# Side-chain substitutions in a minibinder against a thioredoxin-like protein

The target was a thioredoxin-like fold domain-containing protein from Bacteroidota.

Target sequence: MEKYLSYTRNLLLLIGLFVTDNGLSQIKPVAIMSLDSVMIQAPKPVLILLSTDWCQYCQMQKQQVRKNKKFIEKGNLFHYIEFDAESKETIRFQGKDYVYKPTGANIGTHELAVTLNGPDRLAYPTWILLDKDYQVLFRHGGVLRPYQINELIDTLEKAEH

Starting binder sequence: QNPSWVEAERRAKKLIKKAKSEGLSKKEKKLLALALRFIKIFKSDEKNQEKYRQDPERRRQQQ

Modelled complex:
């Protein structure tokens, strides 16, 4: 039994090494509906990009952060989420279900997006940073410029200590 | 509407006031440092934030 366990552990390590570097150099977002599960396994800050499909600056921002070197290299410091504020999916977040709220024909906003956006007017993109206990550390309306992305990551790294 | 750093600024002012009267715990010192850092990063861009925001209310009115 120990012989089989050692063999299978070594095989899994080798397979893991082959998968880690196949030319993809961008961070993969965590789905917001998976956040509660990943926070149980790995409690850490949560960085949320609140966006919509029609928001052109949101799409530009997604491409920029997904390929940013610090974002990729230090992505283990936080969970990154791209959240569509007009999602029609029911989403469980902090043990509570949130639903899409229509306000007219093909018009509406997800209840969780309103909650995360807070009291300011709803506009996109909006960045929200949560700590490991889901408390809001800051909100930022608009795009993050490259230097701001880098400074944000550096700040999260320093706060780890 | 509130600028994006207002929450951090409010938190920093509260902690600075507490520091003068009672002192701060290690956790509170970290929170103050974070708040001050976020204010520094984002406050200089206040005028540009609105340029790069898209408002669903204005989109509906244009349709």

All structures and binding outcomes here were predicted computationally, and none was measured in an experiment.

## The binder's ends and the middle of helix 2

The first candidate carried R59A, in the binder's third helix, and was predicted to be neutral. Arg59 had rested against target Trp54, and alanine kept that contact, suggesting that the long, charged side chain added little. The starting design remained the current lead.

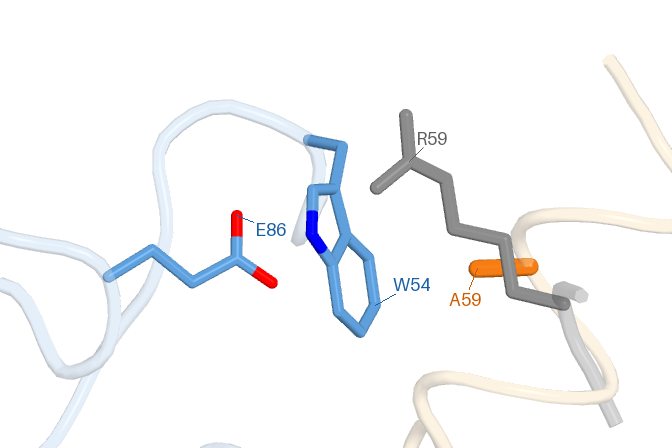
R59A near target Trp54 and Glu86, with the old side chain in gray, the new one in orange and target residues in blue. In every panel, a dashed line is a polar contact in that particular model; the description keeps to bonds found in a majority of the models.

With S4Y, in the binder's N-terminal loop, predicted binding was essentially unchanged. Ser4 had lain against target Arg139 and His140, whereas tyrosine found no consistent partner. Elsewhere, binder Leu34 gained a contact with target Leu137. The substitution was not kept.

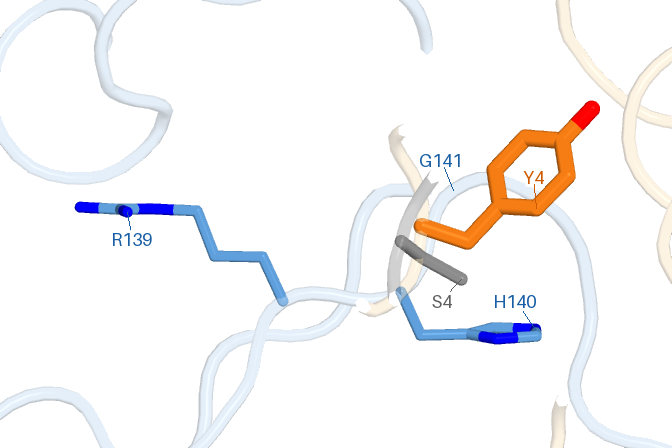
S4Y beside target Arg139, His140 and Gly141.

The substitution I41M, in helix 2, produced a large predicted gain. Ile41 had packed against target Gln148 and Glu151, with a hydrogen bond from its backbone to Gln148. Methionine lost that bond but kept the packing and also reached target Leu152. Its flexible, unbranched chain probably fitted this target helix better than β-branched isoleucine did. Binder Gln1 and Asn2 also gained contacts with target Asp120. This candidate became the current lead.

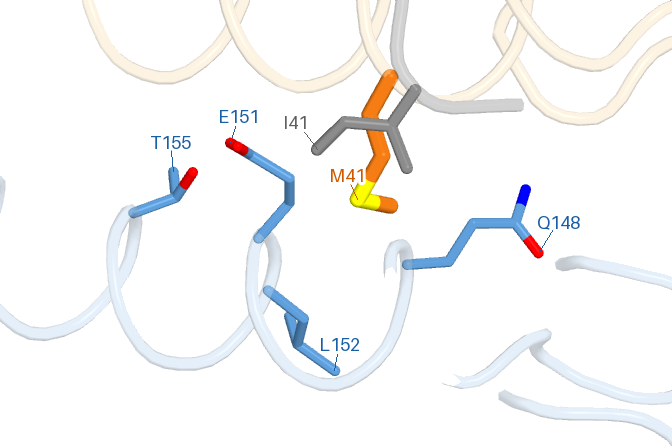
I41M against target Gln148, Glu151, Leu152 and Thr155.

A candidate combining S4N and R59W ranked far lower. In the current lead, Ser4 formed a hydrogen bond with target His140; asparagine still touched that residue but bonded to the backbone of target Gly141 instead. Binder Asn2 lost its hydrogen bonds to target Asp120, while Trp59 lay against target Trp54 as arginine had. The rearranged loop contacts offered one explanation, although the two substitutions were not separated.

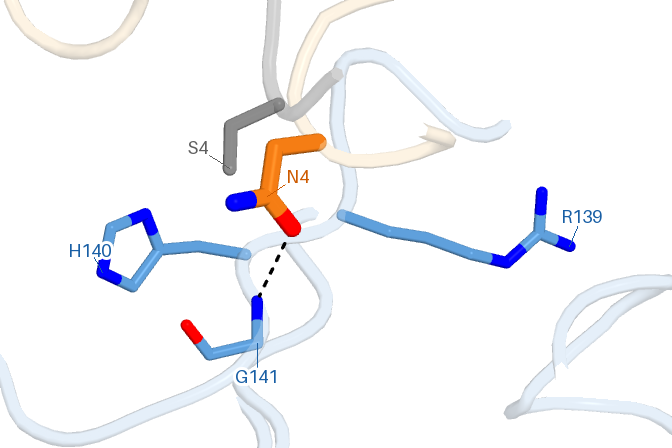
S4N with target Arg139, His140 and Gly141.

The modelled interface deteriorated sharply with S4P. Proline touched target Arg139 in place of His140, and binder Asn2 lost its hold on target Asp120. Proline lacks serine's hydroxyl and restricts the backbone, either of which could have unsettled the loop's hydrogen bonds.

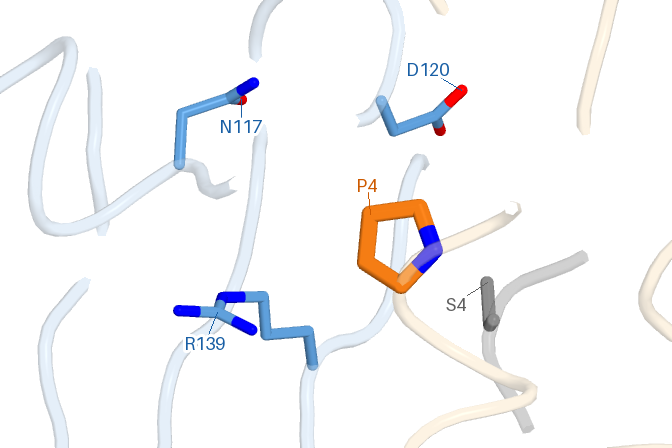
S4P, with the old binder overlaid on the new pose, near target Asn117, Asp120 and Arg139.

M41Y reduced predicted binding. Tyrosine stayed against target Glu151 and made a backbone hydrogen bond to target Gln148, but lost methionine's packing with Gln148 and Leu152. The bonds between binder Asn2 and target Asp120 also disappeared. A rigid ring seemed less able to follow this surface, and Met41 was retained.

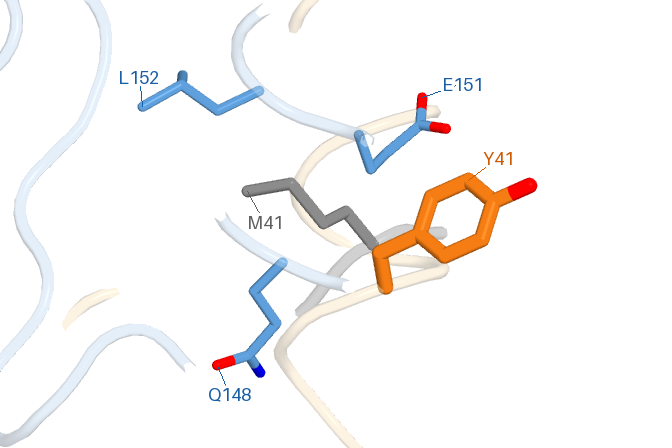
M41Y beside target Gln148, Glu151 and Leu152.

## Helix 2 and the target's acidic side chains

S44R, in helix 2, was predicted to be beneficial. Ser44 had only grazed target Tyr147, whereas the longer, positively charged arginine formed a salt bridge with target Glu151, a plausible source of the gain. The binder also shifted: its Phe38 reached target Leu156, its Asp45 lost a salt bridge with target Arg145, and its Tyr52 left target Tyr57. The current lead now carried I41M and S44R.

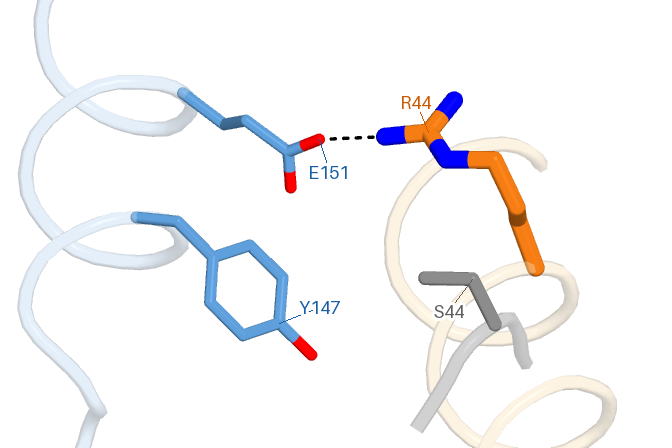
S44R with target Tyr147 and Glu151.

The substitution K27R, near the start of helix 2, left predicted binding about the same. Lysine and arginine each formed a salt bridge with target Asp133, so either positive group appeared to serve. Lys27 stayed.

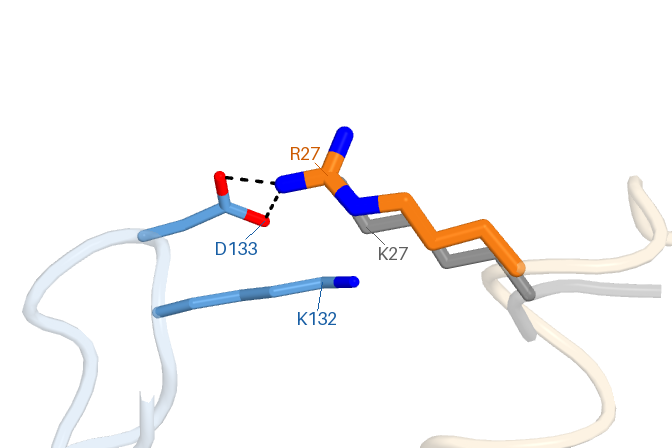
K27R near target Lys132 and Asp133.

M41L brought a large predicted loss. In the shifted pose, the only steady partner of Met41 was target Glu151, and leucine touched it too, so the contacts did not explain the result. Since isoleucine, tyrosine and leucine had all ranked below methionine, a slender shape may have mattered more than hydrophobicity alone.

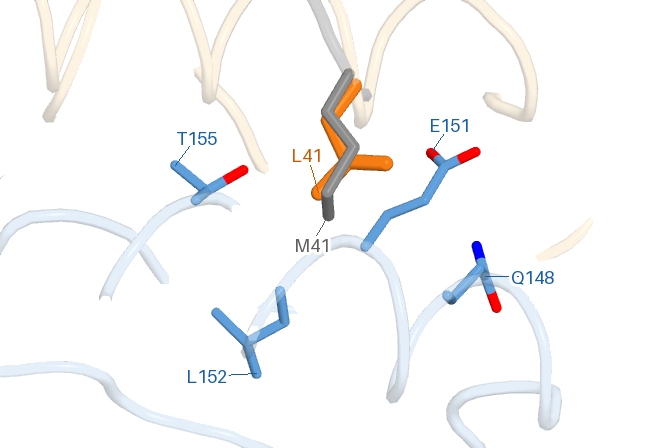
M41L against target Gln148, Glu151, Leu152 and Thr155.

The D45E candidate ranked level with the current lead. Binder Asp45 touched target Tyr147 and formed a hydrogen bond with Gln148, but sat close to the negative charge of target Glu151. Glutamate, longer by one methylene, avoided that approach, packed against Tyr147 and Gln148, and moved the hydrogen bond to Tyr147. These changes apparently balanced, and Asp45 was kept.

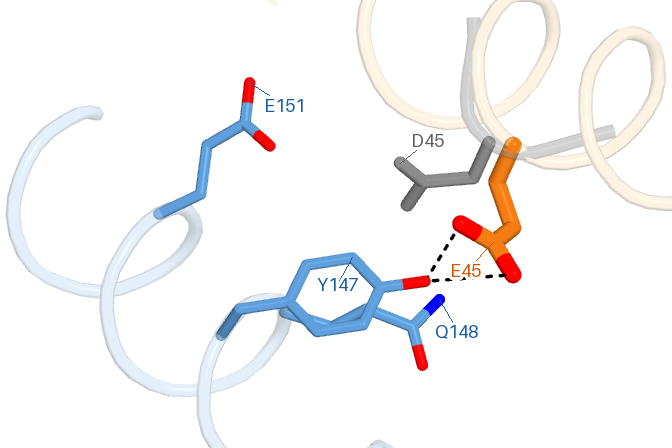
D45E among target Tyr147, Gln148 and Glu151.

## Around the target's strand and its Asp120 loop

Together, S4Y and D45L were predicted to be strongly deleterious. The binder could not be placed reliably, so its new contacts were unknown. The substitutions removed the side chains that had formed hydrogen bonds with target His140 and Gln148. Although S4Y had been neutral in the starting design, Ser4 had lacked its His140 bond there, so the loss could not be assigned to D45L alone.

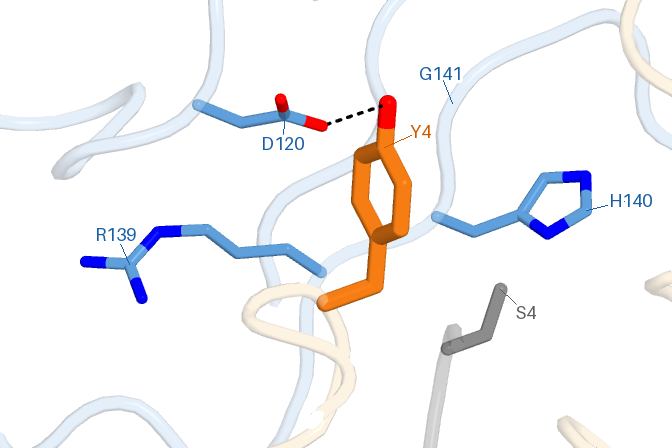
S4Y near target Asp120, Arg139, His140 and Gly141.

The candidate with N2D, in the N-terminal loop, ranked lower. Asn2 had bonded to target Asp120 through both its backbone and its side chain. Aspartate lost those bonds and set one negative charge beside another. Because the two side chains are similar in size, replacing a hydrogen-bond donor with a repelling charge was the likely cause.

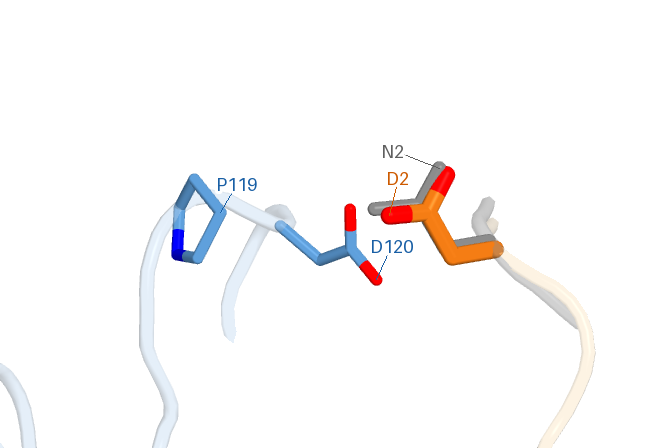
N2D beside target Pro119 and Asp120.

Predicted binding was greatly reduced when F42I was paired with Q49E, both in helix 2. Phe42 had packed against Phe138 and His140 on a target strand, while Gln49 had only brushed target Arg145 and Tyr147. No dependable pose emerged, and this candidate alone could not show which substitution was responsible.

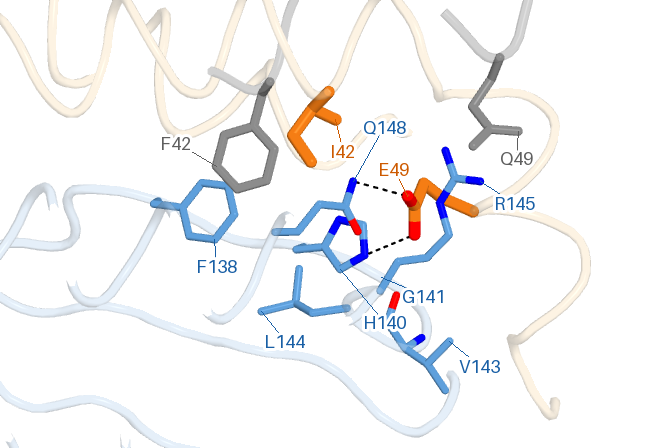
F42I and Q49E with target residues including Phe138, His140, Arg145 and Gln148.

The pair F42Y and D45H gave a large predicted loss. Tyrosine added a hydroxyl to the ring that had met target Phe138 and His140, and histidine replaced the carboxylate that had bonded to target Gln148. Either might have been hard to accommodate, but the binder's position was too uncertain to tell.

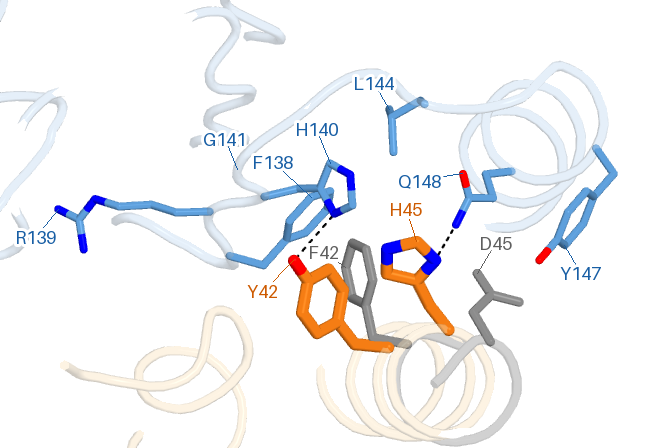
F42Y and D45H with target residues including Phe138, His140, Tyr147 and Gln148.

On its own, F42I ranked far below the current lead. The complex had no well-defined arrangement, showing that this substitution could disrupt the prediction without Q49E. Isoleucine is hydrophobic, but presumably could not reproduce the flat face that Phe42 had offered to target Phe138 and His140.

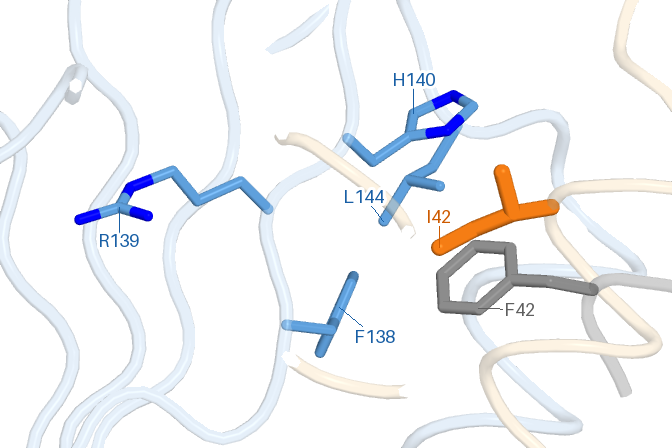
F42I near target Phe138, Arg139, His140 and Leu144.

With Q1D and M41Y, the modelled interface deteriorated severely. Gln1 had touched target Asp120 and Met41 target Glu151, but their replacements could not be located with confidence. M41Y had already been unfavorable in an earlier lead; an acid near Asp120 may have added repulsion, though Q1D was not tested alone.

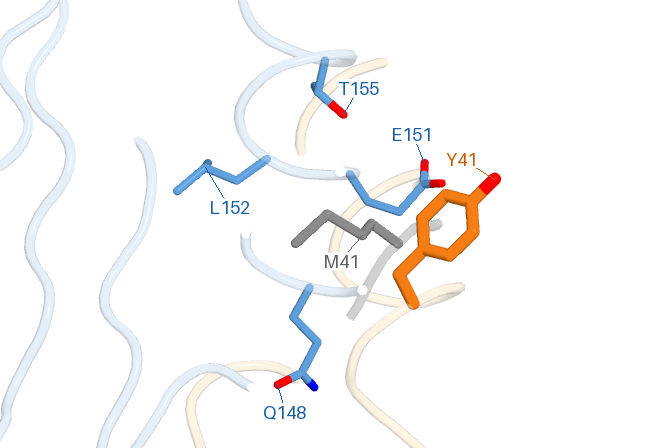
M41Y with target Gln148, Glu151, Leu152 and Thr155.

F42M was predicted to be highly deleterious. The ring that had met target Phe138 and His140 was gone, and no reliable binding geometry was found. Neither a flexible nor a branched aliphatic chain had replaced phenylalanine, and the candidate containing tyrosine had also ranked far lower, which suggested a preference for an unsubstituted aromatic ring.

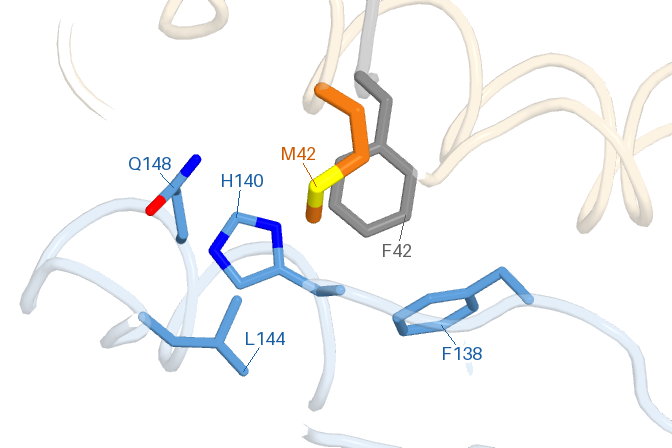
F42M beside target Phe138, His140, Leu144 and Gln148.

Combining E7D in helix 1 with F38L in helix 2 improved predicted binding. Asp7 preserved glutamate's contact with target Val136 and its salt bridge with target Arg139. Phe38 had touched target Leu129, Phe138, Leu152, Thr155 and Leu156; the smaller leucine kept only Phe138 and Thr155, while binder Met41 regained target Leu152. Leucine may have made room for methionine, or the shorter acid may have suited the salt bridge, but neither substitution was isolated. Both were carried into the current lead.

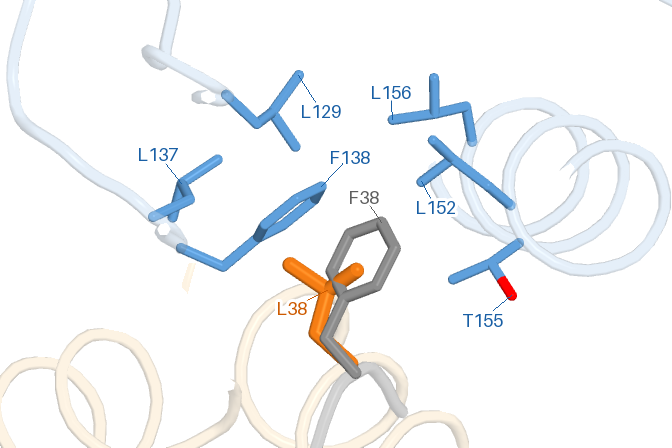
F38L among target Leu129, Leu137, Phe138, Leu152, Thr155 and Leu156.

Q1H, at the binder's N-terminus, was predicted to be neutral. By this stage Gln1 made only glancing contact with target Asp120 and Arg121, and histidine likewise just skimmed Asp120. Neither seemed to contribute much, and the current lead stood.

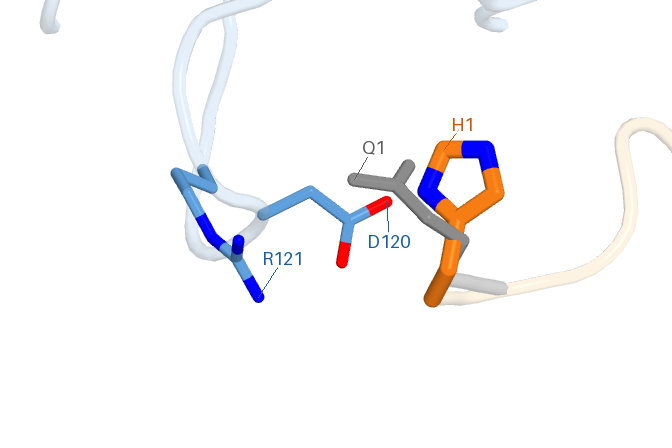
Q1H near target Asp120 and Arg121.

## The interface as a whole

The best design carried E7D, F38L, I41M and S44R. It ranked far higher than the starting design, and its interface was predicted with confidence.

Final binder sequence: QNPSWVDAERRAKKLIKKAKSEGLSKKEKKLLALALRLIKMFKRDEKNQEKYRQDPERRRQQQ

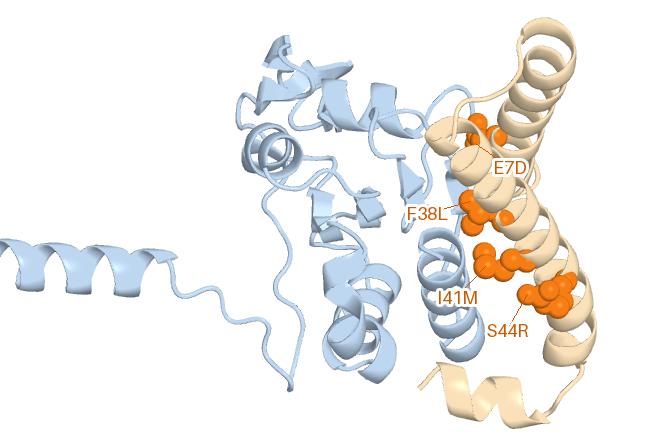
The final complex, with the target in pale blue, the binder in pale orange and the side chains that differ from the start as orange spheres.

The predictions favored a hydrophobic center on binder helix 2: phenylalanine at position 42 against target Phe138 and His140, and flexible methionine at 41 against target Glu151 and Leu152. Leucine sufficed at 38, against target Phe138 and Thr155, at least alongside Asp7. The binder's third helix made no steady contact in the final model.

Around this center, the favored designs matched the target's polar groups. Binder Arg44 paired with target Glu151, an acid at position 7 with target Arg139, and either lysine or arginine at 27 with target Asp133. Binder Arg11, which was never varied, paired with target Asp131, and position 45 accepted either acid beside target Gln148. In the binder's loop, the small, neutral Asn2 and Ser4 supplied hydrogen bonds to target Asp120 and His140, respectively.

The predictions disfavored aliphatic replacements for binder Phe42, branched or aromatic side chains at 41, proline at 4, and a negative charge at 2, next to target Asp120.